Redesigning a helical minibinder against a DUF1273 domain-containing protein

The target is a DUF1273 domain-containing protein, and the binder is an 84-residue helical minibinder.
Target sequence: MKICVTGHRPNKMYGYDIYNRQWSELKNKFKELLVENICDEAITGMALGVDTVFALAVLELKEEWYDIKLHCAIPCKNHSCKWIKESVDLYNDILSKADTVKLVSDEEYKPWLMQKRNEYMVDLADKVIAVWDGSKGGTGNCVRYAGKCGKEIIRIVP
Starting binder sequence: QKIARRIRFARMMRRVAFILLRRLAREKDPEKRAEQLAKLDRQLKRQIDRFRSFRPSRRARRLLRRLRRMRRLVRRRMRKHRSQ

In silico complex, binder last:
Amino acid sequence: MKICVTGHRPNKMYGYDIYNRQWSELKNKFKELLVENICDEAITGMALGVDTVFALAVLELKEEWYDIKLHCAIPCKNHSCKWIKESVDLYNDILSKADTVKLVSDEEYKPWLMQKRNEYMVDLADKVIAVWDGSKGGTGNCVRYAGKCGKEIIRIVP
Amino acid sequence: QKIARRIRFARMMRRVAFILLRRLAREKDPEKRAEQLAKLDRQLKRQIDRFRSFRPSRRARRLLRRLRRMRRLVRRRMRKHRSQ
Repeated sequence: MKICVTGHRPNKMYGYDIYNRQWSELKNKFKELLVENICDEAITGMALGVDTVFALAVLELKEEWYDIKLHCAIPCKNHSCKWIKESVDLYNDILSKADTVKLVSDEEYKPWLMQKRNEYMVDLADKVIAVWDGSKGGTGNCVRYAGKCGKEIIRIVP
Repeated sequence: QKIARRIRFARMMRRVAFILLRRLAREKDPEKRAEQLAKLDRQLKRQIDRFRSFRPSRRARRLLRRLRRMRRLVRRRMRKHRSQ
């Protein structure tokens, strides 16, 4: 069972302190969903917000002796280049602990590369966890693509 | 110490395993049922092996007994569904 995640950036969610109570509750919800669905490979795009918290949930499951792989799908070469140091450090730390890392496009940032990365993840996954308020945007585009591909979608409303 | 978090997780996993066994009894696709039972068995075995690898508290020993019981139920269900 392969499960990928899609969801909002911190500004649409619980802010930039990903260790706060609301983010921690979402992380625990991710852990429950991954176990309930007998996930053996979890796939994240490593964006700030939902993607990062999902990766942290998977790393915690590994530390709790659950057998699960983390696959990180990176959209482009300079993905984290504009982030603050703390976010870059966490990003690199997570990547160092991932089982596999895929650079989806061997080029620098372009807006459409985010959706190309999302489609790669959905294509690999059996199910999609979507943390989505229903609004238009990158998360909505990913959910529509997953629906088009006939993938089961597990929705969490923020 | 991180052992308390691991005990808490293993309890959650045992609870989920019980729910999954009930759902899988109603799964009509025998290949899907067999695959999910085998994955659940492997996850339970991993928890059991990890808790055995050190000297556990009374609480951890009680959890280990419950995990082993759950795994026996899972393996009995797997044998029932291996009929050819």
Every structure and every verdict on binding here is computed; no affinity measurement stands behind any of them.

Step 1 combines F9V + L20V + Q43L, and predicted binding is far weaker, so the starting design remains the current lead. F9 sits on the binder's first helix, where its ring lies against the target's V35, L61, E64 and Y66. Valine keeps only E64 and Y66. Further along that helix, L20 rests on the target's I38, and V20 has little contact with it. Q43, on the second helix, touches Y66 and D67 and hydrogen-bonds to the backbone of D67; leucine loses all of this. A likely reason is that valine is too small to fill the place of phenylalanine, while leucine cannot hydrogen-bond through its side chain. The shares of the three mutations cannot be separated.

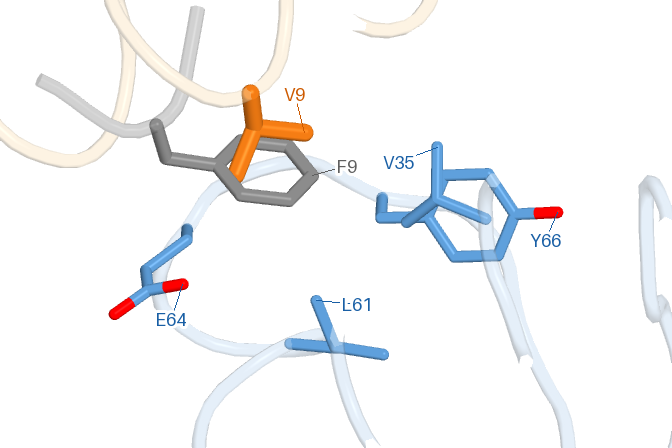
Close-up of F9V, with the old side chain in gray, the new one in orange and the target's V35, L61, E64 and Y66 in blue. Dashes in these pictures mark polar contacts in a single prediction; the text goes by what most predictions agree on, which may be fewer bonds.

Step 2 tries I3F + F9H + R50S on the same lead. It falls far behind in the prediction and is not carried forward. I3, near the start of the first helix, has no steady contact with the target as isoleucine or as phenylalanine. H9 still meets the target's E64 and Y66 but loses V35 and L61, perhaps because histidine is more polar than phenylalanine and suits those two nonpolar residues less well. On the second helix, S50 still touches W65, as R50 did. Elsewhere, the binder's F51 and F54 both come away from W65, and R6 loses its hydrogen bond to the backbone of E63.

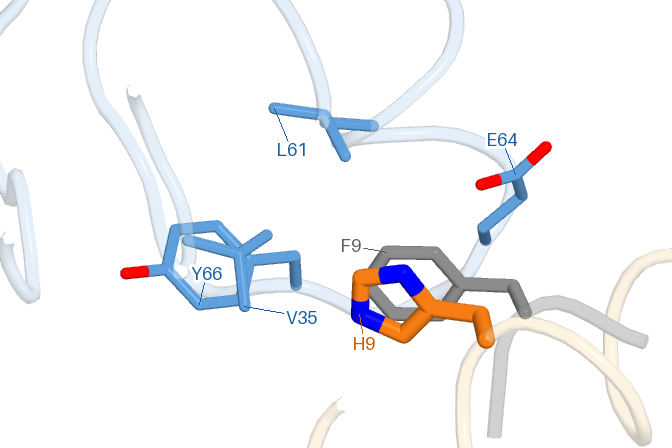
Close-up of F9H, with the target's V35, L61, E64 and Y66.

Step 3 brings together R5L + F9L + M13A, all on the first helix, and predicted affinity is far lower; the lead is unchanged. In the current lead, R5 forms a salt bridge with the target's E64, F9 covers V35, L61, E64 and Y66, and M13 lies against Y66. The model of the variant is too uncertain for its new contacts to be read. What can be said is that leucine has no charge to offer E64, and that alanine has much less surface than methionine to set against Y66. Either could contribute, as could the loss of the ring at position 9.

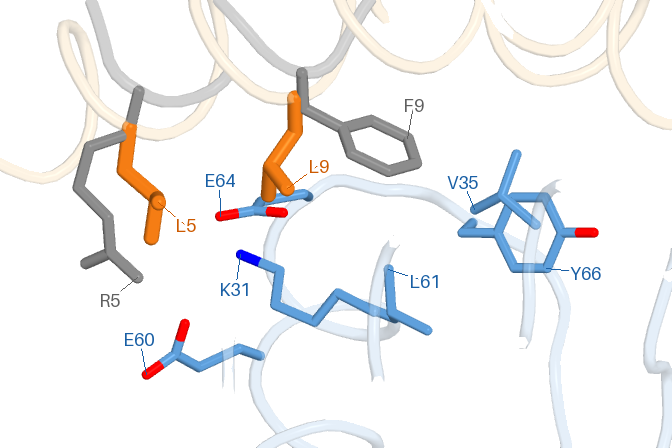
Close-up of F9L and R5L, with the variant laid onto the earlier design's pose and the target's K31, V35, E60, L61, E64 and Y66 drawn.

Step 4 pairs F9H + F54L, and the result is predicted to bind more weakly, so the starting design still leads. This time H9 makes a hydrogen bond to the target's E64 as well as touching E64 and Y66, but V35 and L61 are again left uncovered. F54 lies in the loop after the second helix, against W65, and leucine keeps that contact. The inference is that a polar bond to E64 does not repay the lost nonpolar contacts, although the change at position 54 cannot be ruled out as a contributor.

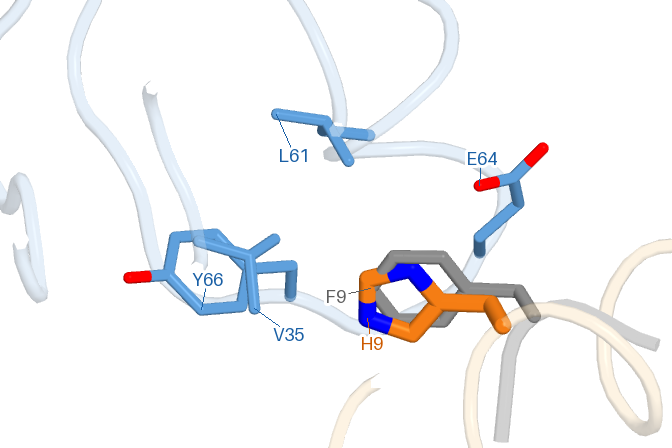
Close-up of F9H, with the target's V35, L61, E64 and Y66.

Step 5 makes two mutations on the first helix, I3A + L20V. Predicted binding is stronger, and this variant becomes the current lead. Position 3 has no steady contact with the target before or after. L20 touches the target's I38; V20 touches both I38 and E36, and the neighboring I19 now reaches E36 too. Valine is smaller than leucine but still nonpolar, which plausibly suits I38. The same L20V was part of the losing set in step 1, where it made little contact, so its value seems to depend on what surrounds it. The share owed to I3A is unknown.

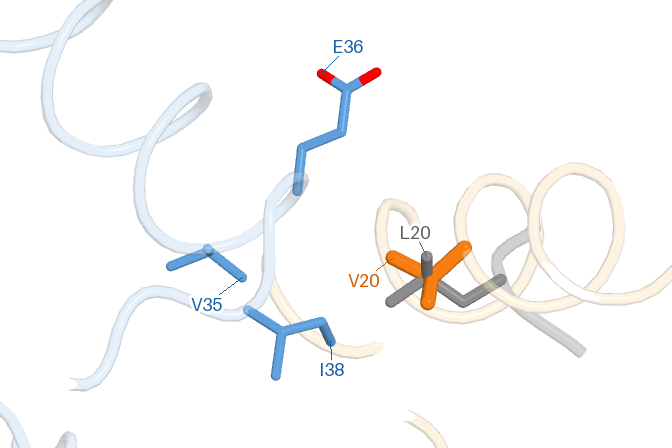
Close-up of L20V, with the target's V35, E36 and I38.

Step 6 changes R6Q + V16K in the new lead, and it comes out behind in the prediction; the lead stays. R6, on the first helix, hydrogen-bonds to the backbone of the target's E63 and touches W65. Q6 bonds instead to the backbone of E64 and no longer meets W65, and F51 also leaves W65. V16, one of the residues against V35 and E36, becomes a lysine that keeps both contacts and adds salt bridges with E32 and E36. Those opposite charges suit each other, yet they do not appear to make up for what is lost around W65.

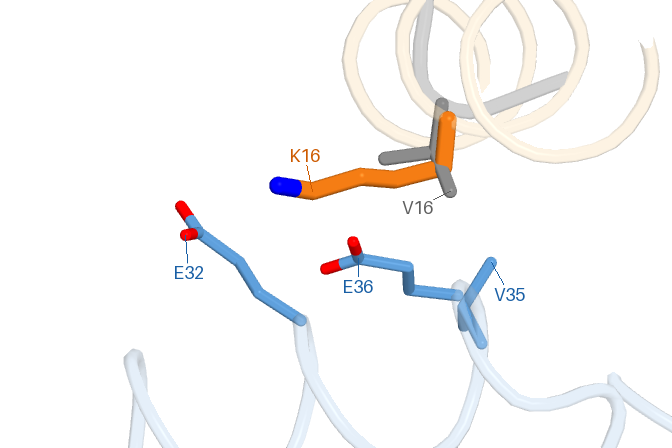
Close-up of V16K, with the target's E32, V35 and E36.

Step 7 combines F9H + M12L + Q43Y, and predicted binding is far weaker, leaving the lead as it was. In the lead, F9 covers V35, L61, E64 and Y66, M12 touches the target's E32, and Q43 meets Y66 and D67 with a hydrogen bond to the D67 backbone. The variant's placement on the target is not reliable, so the new contacts cannot be described. Swapping the nonpolar phenylalanine for the more polar histidine is a plausible part of the trouble, but nothing here isolates it from the other two mutations.

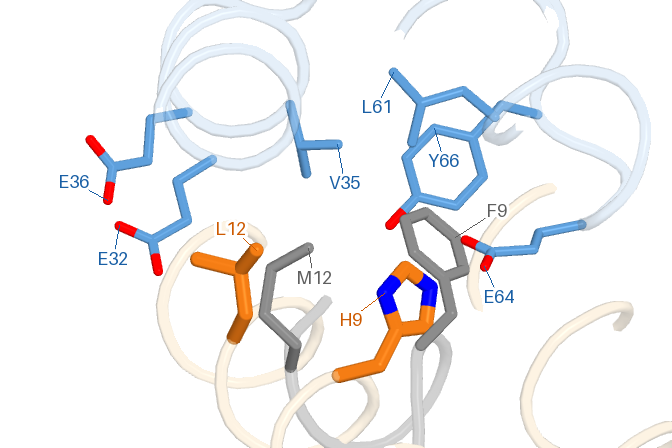
Close-up of F9H and M12L, with the target's E32, V35, E36, L61, E64 and Y66.

Step 8 tries R6F + R50H + F51Y, and it is predicted to bind more weakly than the lead, which stays. F6 keeps contact with W65 and adds E64, but gives up the hydrogen bond to the E63 backbone, since phenylalanine has no polar group in its side chain. H50 still touches W65, whereas Y51 loses the steady contact F51 had there. Elsewhere the binder gains a salt bridge between R15 and the target's E32, and new contacts from R5 and R46. These gains do not rescue the set.

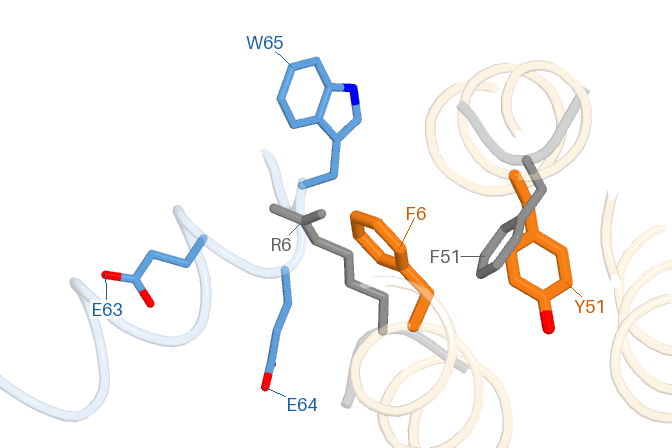
Close-up of R6F and F51Y, with the target's E63, E64 and W65.

Step 9 joins R6Y + R42Y + Q43L, and predicted affinity is far lower; nothing is carried forward. Y6 touches E64 but loses both W65 and the bond to the E63 backbone. On the second helix, R42 had no steady contact, and Y42 now lies against D67. Beside it, L43 keeps Y66 but loses D67 and the hydrogen bond to its backbone. As in step 1, a nonpolar side chain at position 43 cannot replace that bond, which may explain part of the drop.

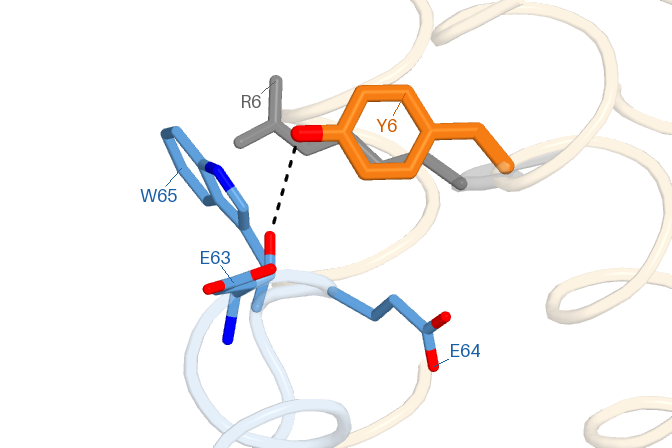
Close-up of R6Y, with the target's E63, E64 and W65.

Step 10 makes three mutations on the first helix, M13F + A17S + I19R. It comes out ahead in the prediction and becomes the current lead. M13 touches only Y66, while F13 reaches both Y66 and V35. Position 17 has no steady contact with the target either way. I19 merely lies against E36, but R19 forms salt bridges with E32 and E36, and R15 also pairs with E32. The likely reasons are an aromatic ring beside a nonpolar and an aromatic residue, and positive charge beside acidic ones, though the three mutations were not tested apart.

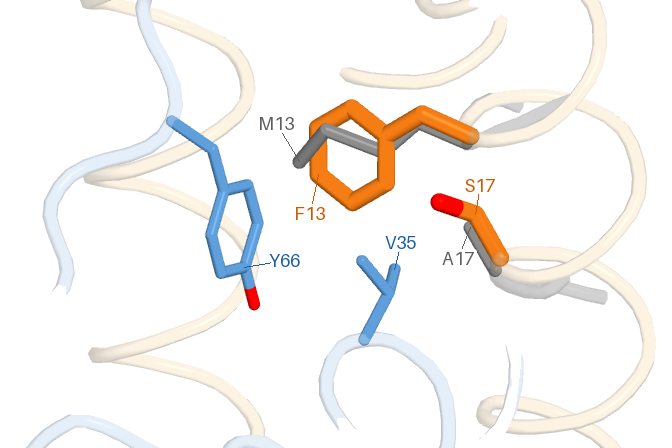
Close-up of M13F and A17S, with the target's V35 and Y66.

Step 11 changes D49S + S53K on the second helix, and predicted binding is essentially unchanged, so the lead is kept. Neither position has a steady contact with the target before or after. That fits the flat result: even a change of charge, made twice here, seems to matter little where the side chain does not meet the target.

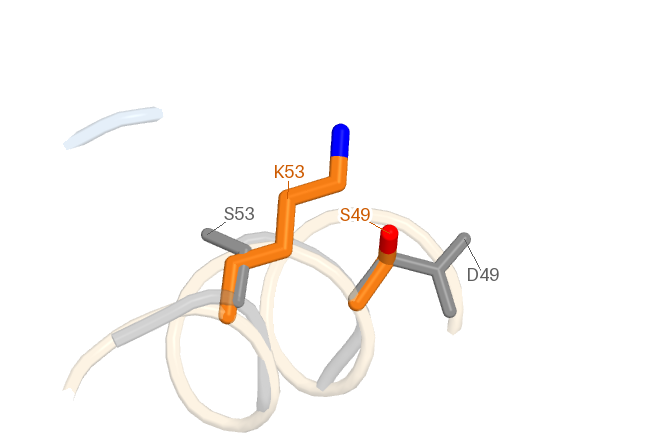
Close-up of D49S and S53K, with no target residue close enough to be drawn.

Step 12 pairs R26A + Q43N, and the prediction barely moves; the lead remains. R26, late in the first helix, makes no steady contact in either form. N43 still touches Y66 and still hydrogen-bonds to the backbone of D67, as an amide side chain can. Around it the contacts shift: R6 lets go of E63, E64 and W65, while R5 and R42 form salt bridges with E64 and D67, and R50 bonds to the E64 backbone. The gains and losses may roughly cancel.

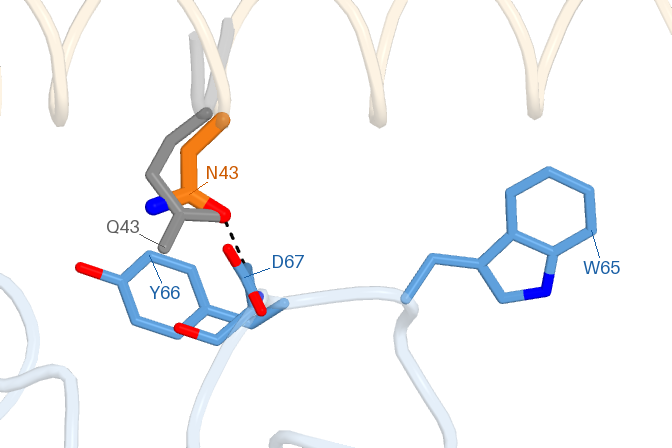
Close-up of Q43N, with the target's W65, Y66 and D67.

Step 13 changes neighbors on the second helix, R50F + F51D, and predicted binding is weaker, so the lead holds. F50 stays against W65, as R50 was. D51, however, loses the contact F51 had with W65. A small, negatively charged side chain is a poor match for an aromatic residue with the acidic E64 next to it, which may be the reason. R6 also rearranges, exchanging its E63 and W65 contacts for a hydrogen bond to the E64 backbone and a salt bridge with E64.

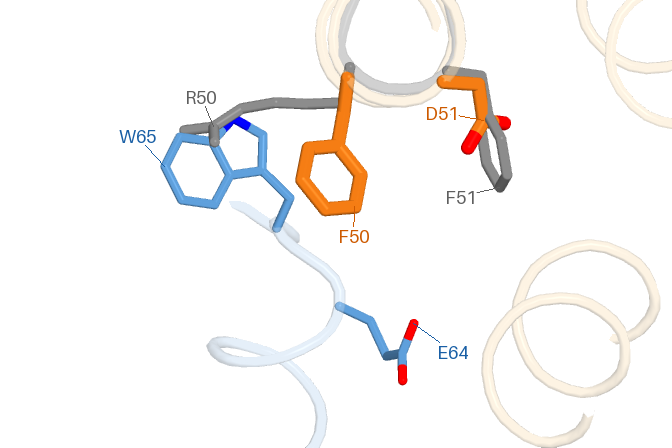
Close-up of R50F and F51D, with the target's E64 and W65.

Step 14 tries V20I + F54Y, and predicted affinity is about level with the lead, which is retained. I20 touches E36 and I38 just as V20 does, and Y54 stays against W65 just as F54 does. Each mutation keeps the character of the original, one nonpolar and branched, the other aromatic, so an even result is reasonable.

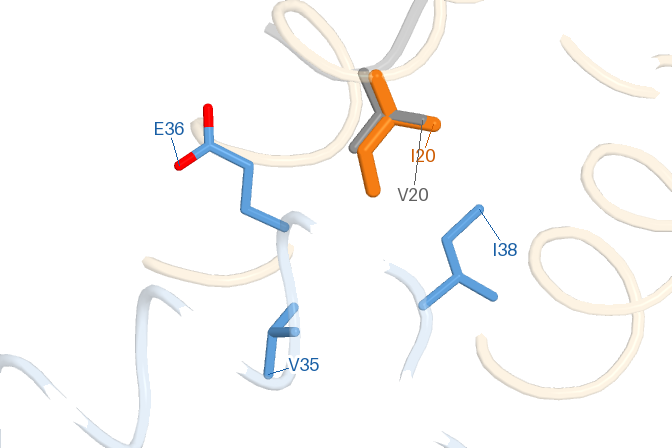
Close-up of V20I, with the target's V35, E36 and I38.

Step 15 combines Q36E + Q43N + S83G, and it too is predicted to bind about as well as the lead, without replacing it. E36 on the binder's second helix touches the target's I38 as Q36 does. N43 again keeps Y66 and the bond to the D67 backbone. Position 83, near the end of the third helix, has no steady contact. R6 again loses its contacts, while R42 and R50 gain salt bridges with D67 and E64, a trade that may leave the balance even.

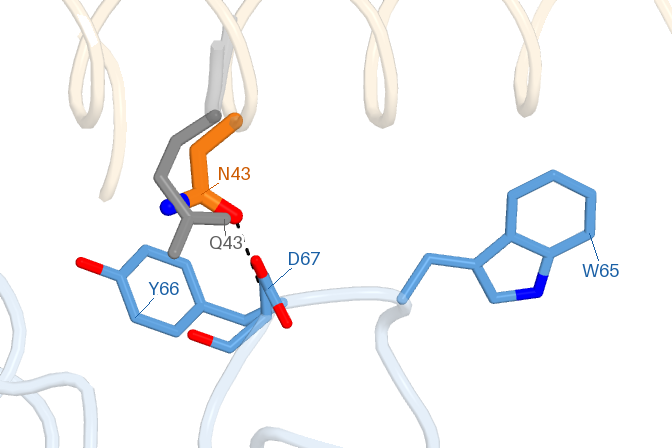
Close-up of Q43N, with the target's W65, Y66 and D67.

Step 16 changes R50S + F51R, and the prediction shows no real difference; the lead stays. S50 keeps its contact with W65. R51 has only slight contact with E64 and W65, much less than F51 had with W65, but Q47 now touches W65. Unlike the aspartate of step 13, arginine carries a charge opposite to that of E64, which may help it be tolerated.

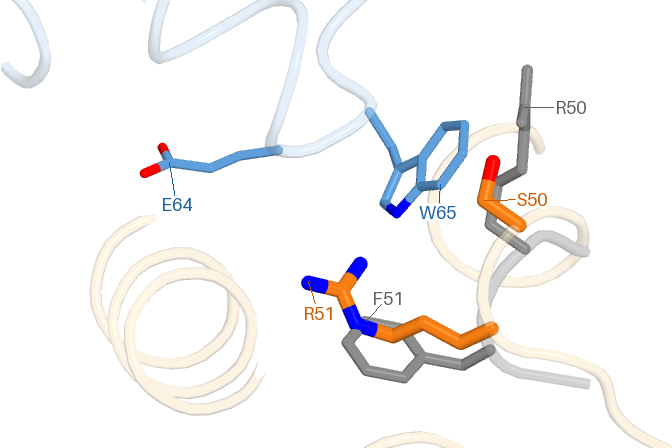
Close-up of F51R and R50S, with the target's E64 and W65.

Step 17 joins F9A + Q36F + Q47L, and predicted binding is far weaker, so the lead is unchanged. A9 touches only E64, losing V35, L61 and Y66. F36 keeps I38 and adds the target's M1. L47 touches W65 but gives up the hydrogen bonds Q47 makes to the backbones of E64 and W65. Alanine is probably too small for position 9, and leucine's side chain cannot form those bonds; the set does not show which loss weighs more.

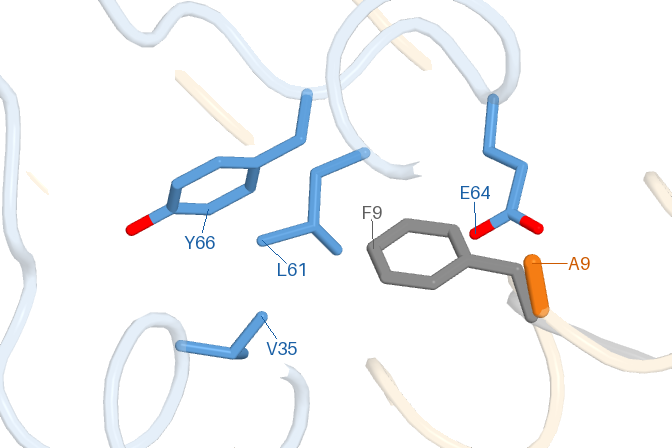
Close-up of F9A, with the target's V35, L61, E64 and Y66.

Step 18 pairs R19N + Q36L, and it comes out behind in the prediction, so the lead stands. N19 loses both salt bridges to E32 and E36, as expected of a shorter side chain with no charge. L36 keeps the contact with I38. The lost charge pairing is the likelier cause, though the leucine is not cleared.

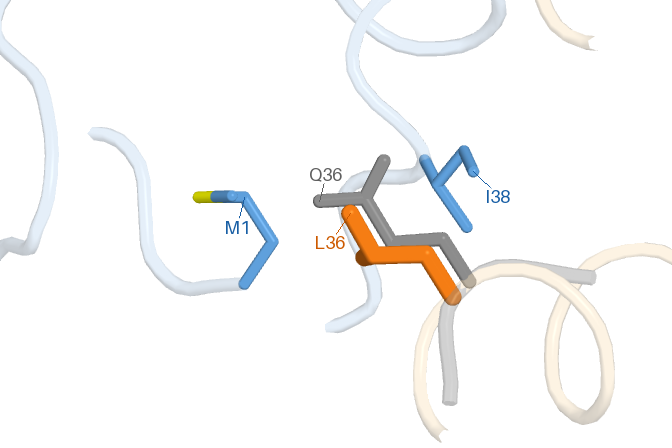
Close-up of Q36L, with the target's M1 and I38.

The best design overall is the one from step 10, which carries I3A, L20V, M13F, A17S and I19R and is predicted to bind far more tightly than the starting design.
Final binder sequence: QKAARRIRFARMFRRVSFRVLRRLAREKDPEKRAEQLAKLDRQLKRQIDRFRSFRPSRRARRLLRRLRRMRRLVRRRMRKHRSQ

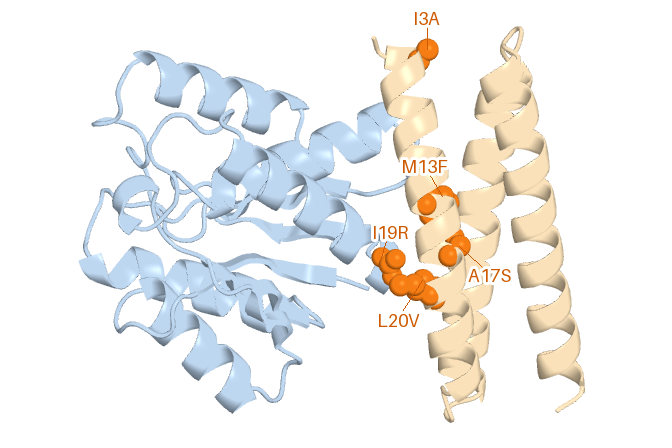
The whole final complex, with the target in pale blue, the binder in pale orange and the side chains that differ from the start as orange spheres.

What this target wants, as far as the predictions show, is a first helix that is nonpolar at its center and positively charged beside it. They favor phenylalanine at position 9, against V35, L61, E64 and Y66: valine, leucine, alanine and histidine all appeared in weaker sets, though never alone. They also favor phenylalanine at 13 and arginine at 19, facing the acidic E32 and E36, although these arrived together. At position 20, valine or isoleucine suits E36 and I38.

On the second helix, position 43 wants an amide, glutamine or asparagine, to bond to the D67 backbone; leucine and tyrosine came only in far weaker sets. Glutamine at 47 is worth keeping for its backbone bonds, on the evidence of a single mixed trial. Position 36 accepts glutamine or glutamate. Around W65, phenylalanine at 51 and an aromatic at 54 are sound choices; arginine at 51 was tolerated, but aspartate came in a weaker set. Arginine at 6 is the safer choice, since glutamine, phenylalanine and tyrosine all came in weaker sets, yet two variants lost its contacts with little change.

The predictions advise against shrinking or polarizing position 9, and against trading side chains that bond to the target's backbone for nonpolar ones. They expect little from changes at 26, 49, 53 or 83, which do not touch the target.